Researcher: The target is a phage protein: MKYYHVTPVKNMVAIQKDGLKPETFLAENIELARAFAVLYGWSPYALFEVNISSNAVVISDDHNEEYFKALLKTDSAKCYMTFNDIAKENLTLLGVWEFDRP

The starting design is a 92-residue minibinder: GSEESREEILVRLQFILPYLENTPDPSRRVLRRIYERLRRLARKFSPELVPIVDRAEITKEGLIEIAEYFLRYAGGEEFDIPEFLREAFREQ

Co-folded model of the target and the binder:
């Protein structure tokens, strides 16, 4: 399964070297991940694609799915939490982006 | 300029306040992240508000109060120290 993780760019190198820690939150799609960066004011942000088994995560409503469904005008805005470390081999850096007025 | 700073504050609060108002029971993780954003906002555009933000409780109600304080500042209202912060000073 493909999941998405967004983080302040200052964390990018450590994540590329060491992977993701347990209890990391993942978005089901890129638009939801970017919405987290906008809410938290993370610019520049690094976006990772995370390729792991669906058995390695549990669904979470930590973010408030209903709020983001309305914000993004979509039928689904699911978030997940990881059980264990995620090895760097399961991560692909998709890019680093900025937005105005973080 | 103070007008530019006020506009910068208003733009950012448009994302923060609706989330807080429409999320009945935000997690501590999300509240902490929004708090850190409010702290950065103060440090960048209204350094006089940093002590107020630093002393606030990291709760939904505390963060809404801070955001409303920023709105009053951004609207050109004279800055007042909230009563709960004055009480915190006395406890020290």
């Amino acid at each position: 399964m493909k999941y998405y993780h967004v983080t302040p760019v200052k964390n990018m190198v450590a994540i590329q070297k060491d992977g993701l820690k347990p209890e990391t939150f993942l978005a089901e799609n890129i638009e939801l991940a970017r919405a987290f960066a906008v809410l938290y004011g993370w610019s520049p942000y690094a976006l990772f694609e995370v390729n792991i088994s669906s058995n390695a995560v549990v669904i979470s409503d930590d973010h408030n799915e209903e709020y983001f469904k309305a914000l993004l005008k979509t039928d689904s805005a699911k978030c997940y939490m990881t059980f264990n470390d995620i090895a760097k081999e399961n991560l692909t850096l998709l890019g680093v982006w900025e937005f105005d007025r973080p | 300029g103070s007008e530019e700073s006020r506009e910068e504050i208003l733009v950012r609060l448009q994302f923060i306040l609706p989330y807080l108002e429409n999320t009945p029971d935000p997690s501590r993780r999300v509240l902490r992240r929004i708090y850190e954003r409010l702290r950065r906002l103060a440090r960048k555009f209204s350094p006089e508000l940093v002590p107020i933000v630093d002393r606030a409780e990291i709760t939904k109600e505390g963060l809404i109060e801070i955001a409303e304080y920023f709105l009053r500042y951004a609207g050109g209202e004279e800055f007042d120290i909230p009563e709960f912060l004055r009480e915190a000073f006395r406890e020290q």

How does it sit?

Modeller: Every structure and binding effect here is computed, not measured. On the binder's first helix, E7, E8, V11 and R12 gather around target R101, while F15 and Y19 meet a hydrophobic patch including target V38, L39 and F68. On its second, R29 pairs with target D62, and R37 and R40 hydrogen-bond to the target's backbone. This is the template until a mutant beats it.

Researcher: Where does F15->V, R37->F, R40->T land relative to the template?

Modeller: Far below it, as predicted. Phenylalanine cannot donate R37's hydrogen bonds to the backbone of target V38, L39 and P102, and T40 falls short of target Y40. V15 keeps hydrophobic contact, but the salt bridges to target R101 disappear.

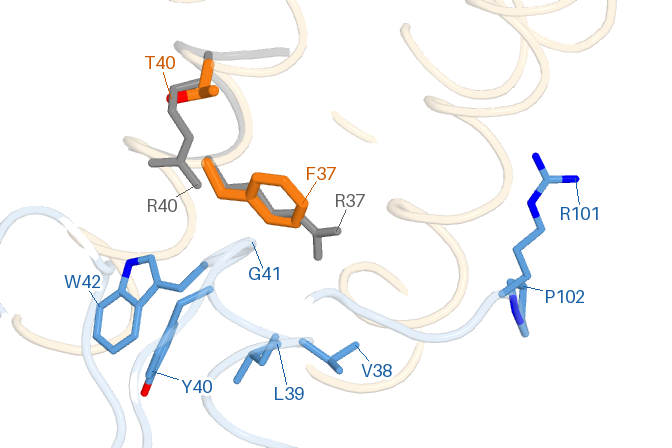
R37->F and R40->T near target L39, Y40 and P102, with old side chains gray, new ones orange and target residues blue. Each close-up shows one of several predicted models, with close polar atoms joined by dashes; the text goes by what most predictions agree on, which may be fewer bonds.

Researcher: Do P18->G, R37->Q and G76->D weaken or strengthen binding?

Modeller: They weaken predicted binding. The shorter Q37 hydrogen-bonds only to target L39, and the binder moves, loosening around target R101. Positions 18 and 76 have little or no contact, though glycine might destabilize the helix.

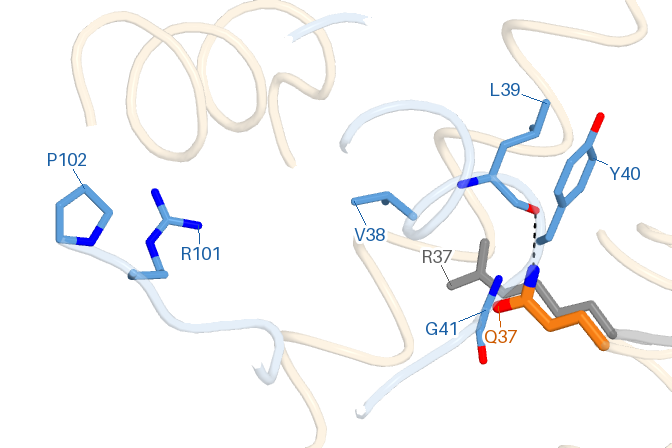
R37->Q beside target V38, L39 and P102.

Researcher: Would R12->E with R29->Q make a stronger or weaker binder?

Modeller: A much weaker one in the prediction, with no reliable placement. R12 lay against target R101 and P102, and R29 paired with target D62. Either loss, or the more negative charge, might be responsible.

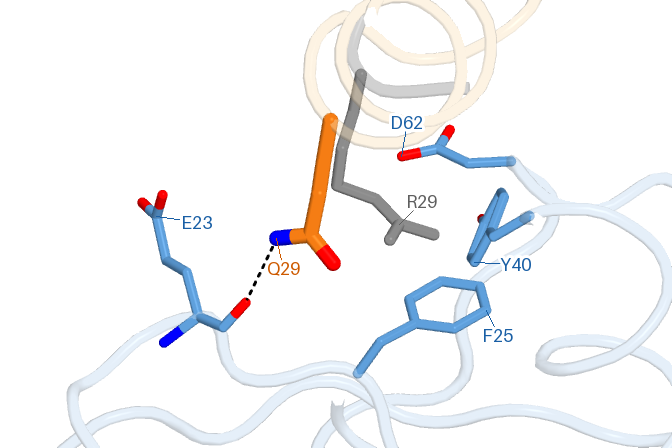
R29->Q near target F25 and D62.

Researcher: Would P18->W, R37->L and R40->I leave binding unaffected?

Modeller: No, predicted binding drops steeply, and the docking is uncertain. Leucine and isoleucine side chains cannot hydrogen-bond to the target's backbone as the arginines did, a plausible cause, although bulky W18 may contribute.

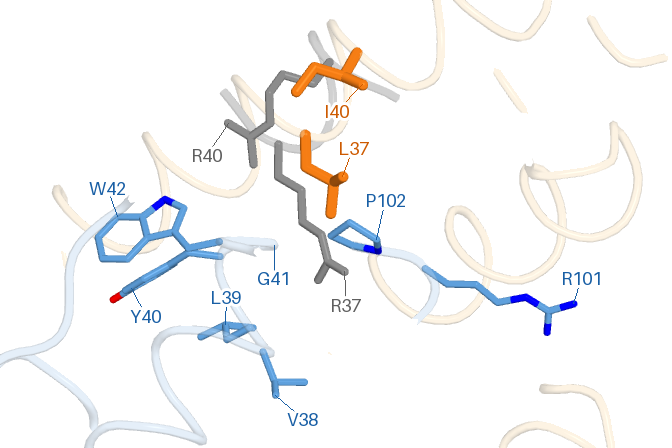
R37->L and R40->I, overlaid on the template's pose, near target L39, Y40 and G41.

Researcher: True or false: R29->M with V30->L boosts affinity.

Modeller: False; predicted affinity falls sharply, with no trustworthy complex. Both positions faced target D62, and two hydrophobic side chains would offer that carboxylate no partner.

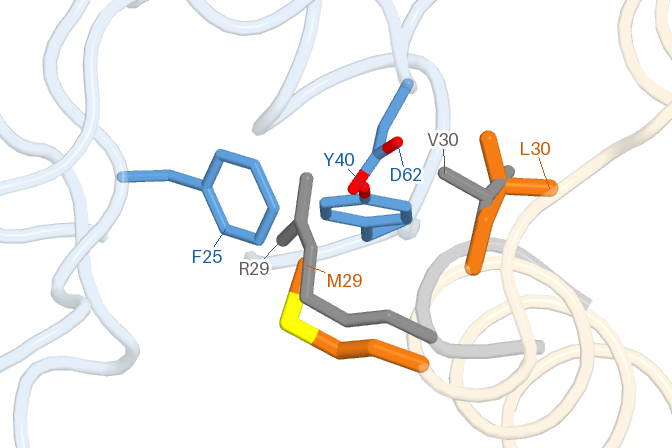
R29->M and V30->L near target F25 and D62.

Researcher: After R12->E and V30->R, does binding go down?

Modeller: Yes, a long way in the model. Yet R30 forms a salt bridge with target D62 and reaches target F25, F36 and Y40. E12 pairs with target R101, but the binder repositions and its E7 and V11 lose that residue, perhaps outweighing the gains.

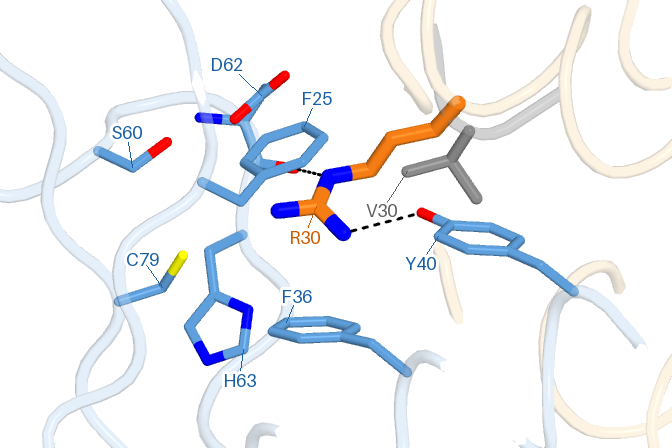
V30->R among target F25, F36, Y40 and D62.

Researcher: How does D25->R, V30->R, R33->P compare with the template?

Modeller: It is predicted to bind better, and becomes the template. Where valine simply rested against target D62, R30 pairs with it and lies along target F25 and F36, using both its charge and its long stem. P33 keeps contact with target Y40 and W42, while R25 only grazes D62. The binder resettles, bringing its F15 against target A35, L39 and F68. No single change can claim the gain.

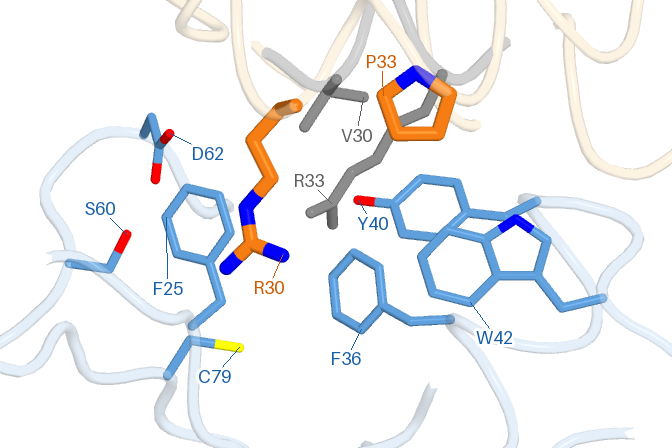
V30->R and R33->P with target F25, F36, W42 and D62.

Researcher: Do N22->S, R29->Q and R30->T strengthen or weaken binding?

Modeller: They weaken it, by the prediction. Threonine lacks R30's reach and charge, losing the salt bridge to target D62 and the aromatic contacts. Q29 keeps target F25 but releases E23, and S22 loses target Y67. Binder F15 also slips off part of its patch.

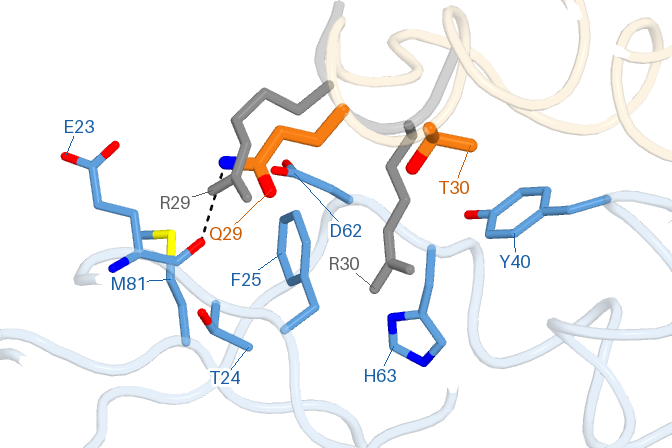
R30->T and R29->Q near target E23, F25 and D62.

Researcher: Is R29->Q, R30->T, R37->Q a stronger or weaker binder?

Modeller: Weaker, as modelled. Q29 still touches target F25, but T30 offers only a hydrogen bond to target D62's backbone. Q37 bonds to target L39 and Y40 without reaching R101 or P102, suggesting that length matters here.

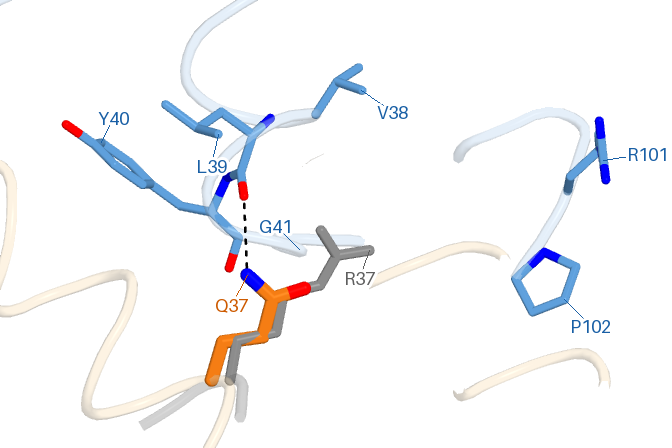
R37->Q near target L39, Y40, R101 and P102.

Researcher: Does binding stay level with R30->N, P33->W and R37->L?

Modeller: No, it is expected to drop heavily. N30 hydrogen-bonds to target Y40 but cannot form the salt bridge, and L37 gives up the backbone bonds. W33 meets the same target rings as proline, so the polar losses seem the likelier cause.

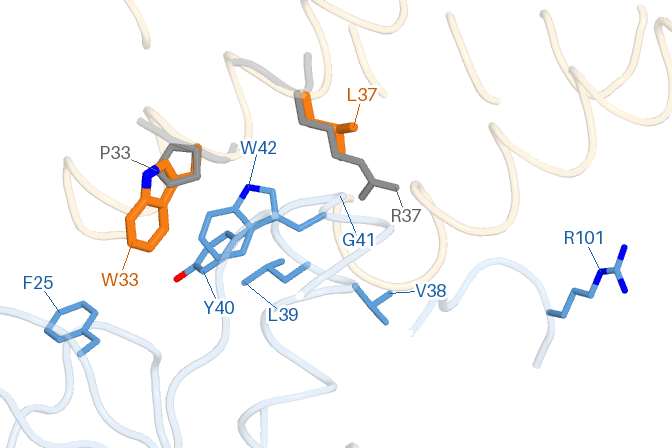
R37->L and P33->W near target Y40, G41 and W42.

Researcher: True or false: R12->E, Y19->D and R25->E raise affinity.

Modeller: False; computed affinity falls a long way, and no dependable arrangement emerges. Aspartate would put a charge where Y19's ring met target F36, L39 and F68. E25 might also repel target D62, and position 12 loses its arginine.

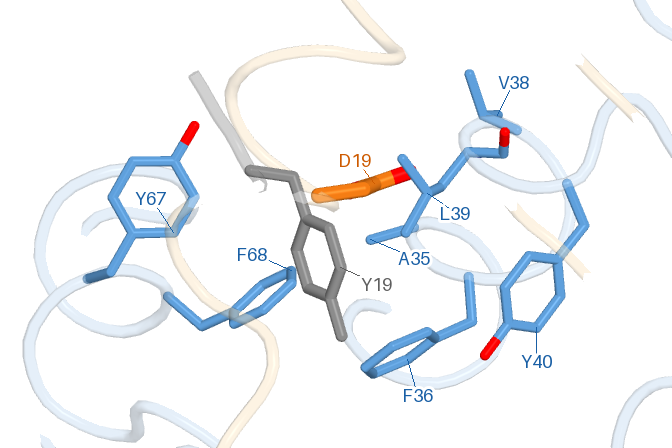
Y19->D, overlaid on the template's pose, near target F36, L39 and F68.

Researcher: Does binding fall after F15->M, Y19->I and P24->Q?

Modeller: Yes, greatly in the prediction. F15 spanned target A35, V38, L39, F68 and L71, whereas methionine keeps only V38. I19 loses target F36 while gaining Y67, and Q24 makes no lasting contact. The patch seems to want broad rings, beyond mere hydrophobicity.

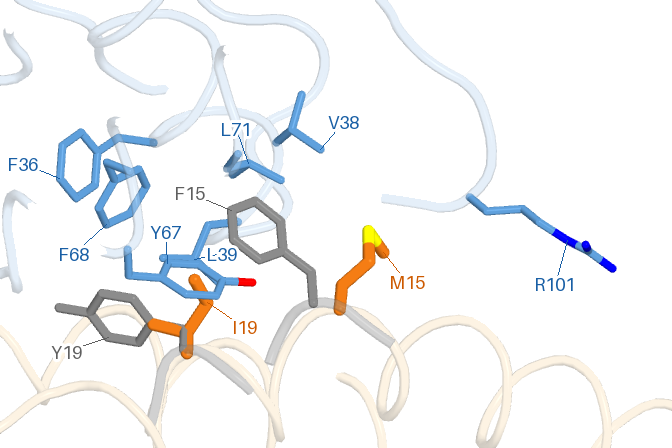
F15->M and Y19->I with target F36, V38, L39 and F68.

Researcher: Where does P24->L with R30->K land?

Modeller: Far below the template in predicted binding. Lysine keeps the salt bridge to target D62 but loses F36, and binder F15 and Y19 shed contacts too. Arginine's flat tip may suit the aromatic site better, or removing proline may loosen the binder's loop; L24 itself has no steady partner.

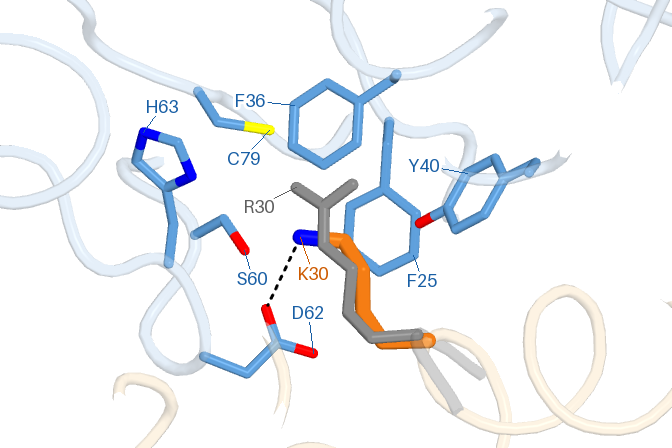
R30->K among target F25, F36 and D62.

Researcher: Do R29->Q and F45->I weaken or strengthen binding?

Modeller: They strengthen predicted binding, and both enter the template. Q29 keeps arginine's hydrogen bond to target E23's backbone and its contact with F25, so charge seems unnecessary here while R30 serves target D62. R30 also gains a hydrogen bond to target Y40. I45 has no steady target contact, and these small differences don't fully explain the gain.

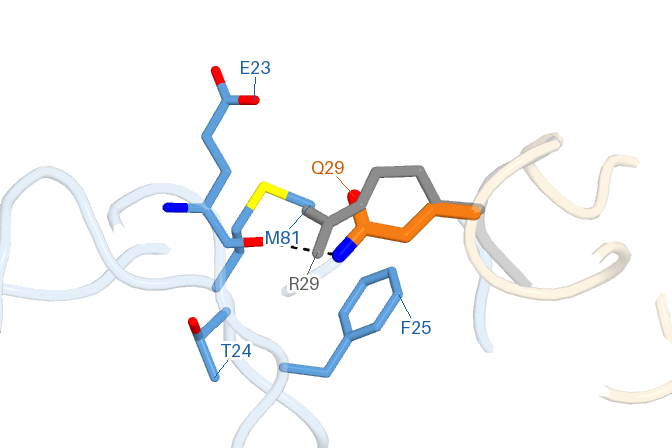
R29->Q beside target E23 and F25.

Researcher: Would R12->M, R30->E and P33->I give a stronger or weaker binder?

Modeller: A far weaker one is predicted, without a credible binding position. E30 would face target D62 with like charge, the likeliest problem, though the former contacts of R12 with target R101 and P33 with target W42 may matter too.

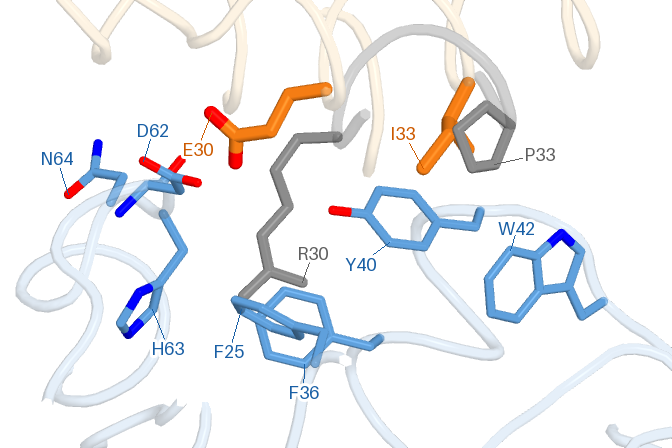
R30->E and P33->I near target F25, W42 and D62.

Researcher: Do E7->D and S27->G leave binding unaffected?

Modeller: Yes, essentially, as predicted; the template stays. The shorter D7 loses the salt bridge to target R101, while G27 hydrogen-bonds to target D62 through its backbone. Neither original side chain looks essential.

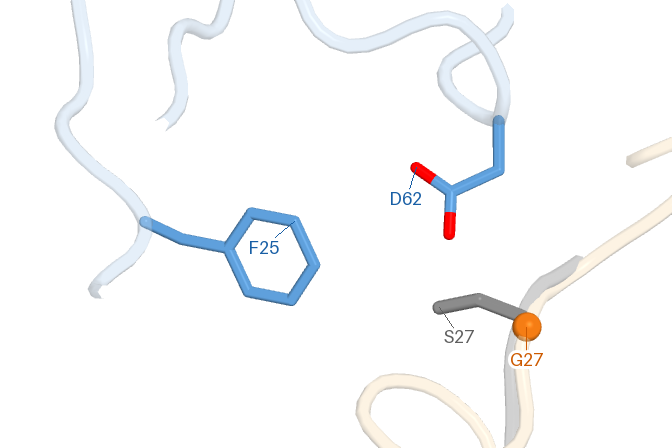
S27->G beside target D62.

Researcher: True or false: E7->Y, I16->M and I34->L improve affinity.

Modeller: False; modelled affinity goes down. Y7 touches target R101 without a salt bridge, but D7 lost that too. M16 still brushes target L39, and L34 keeps L39 and Y40. Binder R40 loses its bond to target G41; otherwise the contacts explain little.

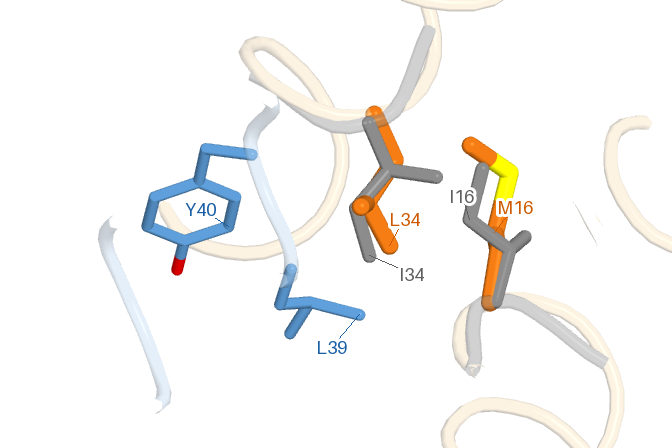
I34->L and I16->M near target L39 and Y40.

Researcher: After E7->P, N22->T and R40->K, does binding go down?

Modeller: Yes, steeply in the model. K40 loses arginine's hydrogen bonds to the backbone of target Y40 and G41. P7 leaves target R101 and may distort the helix. T22 adds a hydrogen bond to target N64 but loses Y67, and the binder sits differently.

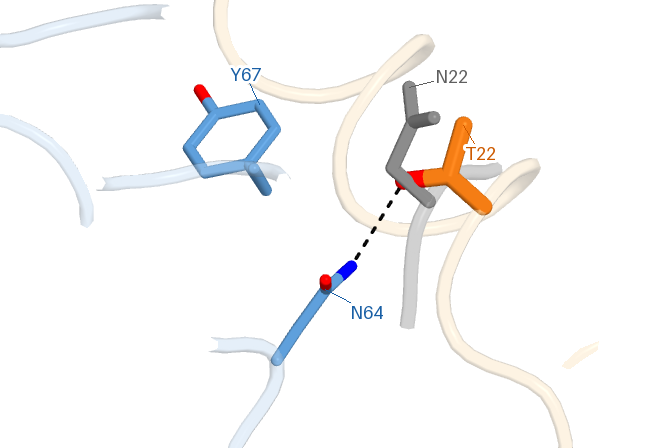
N22->T beside target N64 and Y67.

Researcher: Where does F15->M, P33->L, R37->Q land against the template?

Modeller: Far below it, the prediction says. M15 misses target F68 and L71, and Q37 makes none of arginine's backbone bonds. L33 retains target Y40 and W42, but binder E7 and V11 move off target R101.

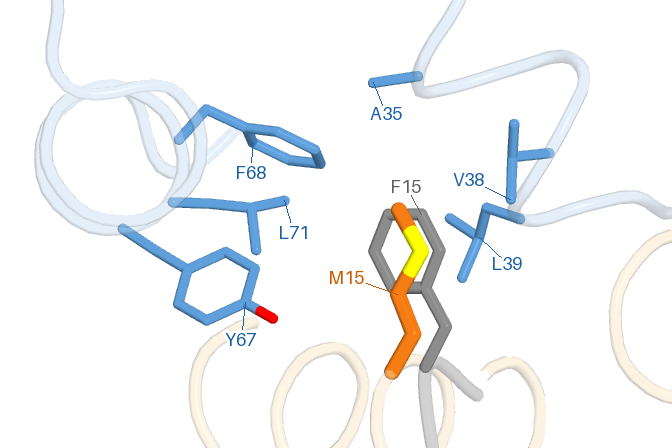
F15->M near target L39, F68 and L71.

Researcher: Which design is best overall?

Modeller: The one combining D25->R, R29->Q, V30->R, R33->P and F45->I. It is predicted to bind far better than the start, with a confidently modelled interface.

Its sequence is: GSEESREEILVRLQFILPYLENTPRPSRQRLRPIYERLRRLARKISPELVPIVDRAEITKEGLIEIAEYFLRYAGGEEFDIPEFLREAFREQ

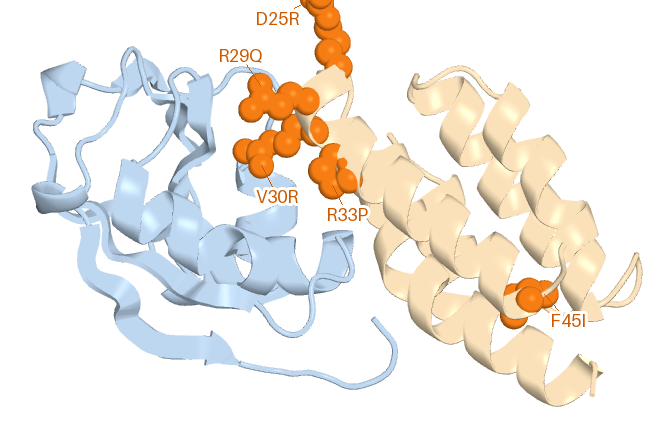
The final complex, with the target pale blue, the binder pale orange and changed side chains as orange spheres.

Researcher: What does this target want from a binder?

Modeller: Changes came in groups, so single positions are inferences. The predictions favor aromatic rings at binder positions 15 and 19, covering the patch around target L39 and F68. They favor arginine at 30, pairing with target D62 beside F25 and F36, and arginines at 37 and 40, hydrogen-bonding to the target's backbone from V38 to G41. Binder E8, V11 and R12 flank target R101, and every mutant replacing R12 fares far worse. Glutamine suffices at 29 alongside R30, proline fits at 33, and 7 and 27 tolerate smaller residues.

The predictions argue against acids at 12, 19 or 30, giving up the rings at 15 and 19, and replacing the arginines at 30, 37 or 40 with shorter or hydrophobic side chains. Even lysine, tried at 30 and 40, loses contacts that arginine makes.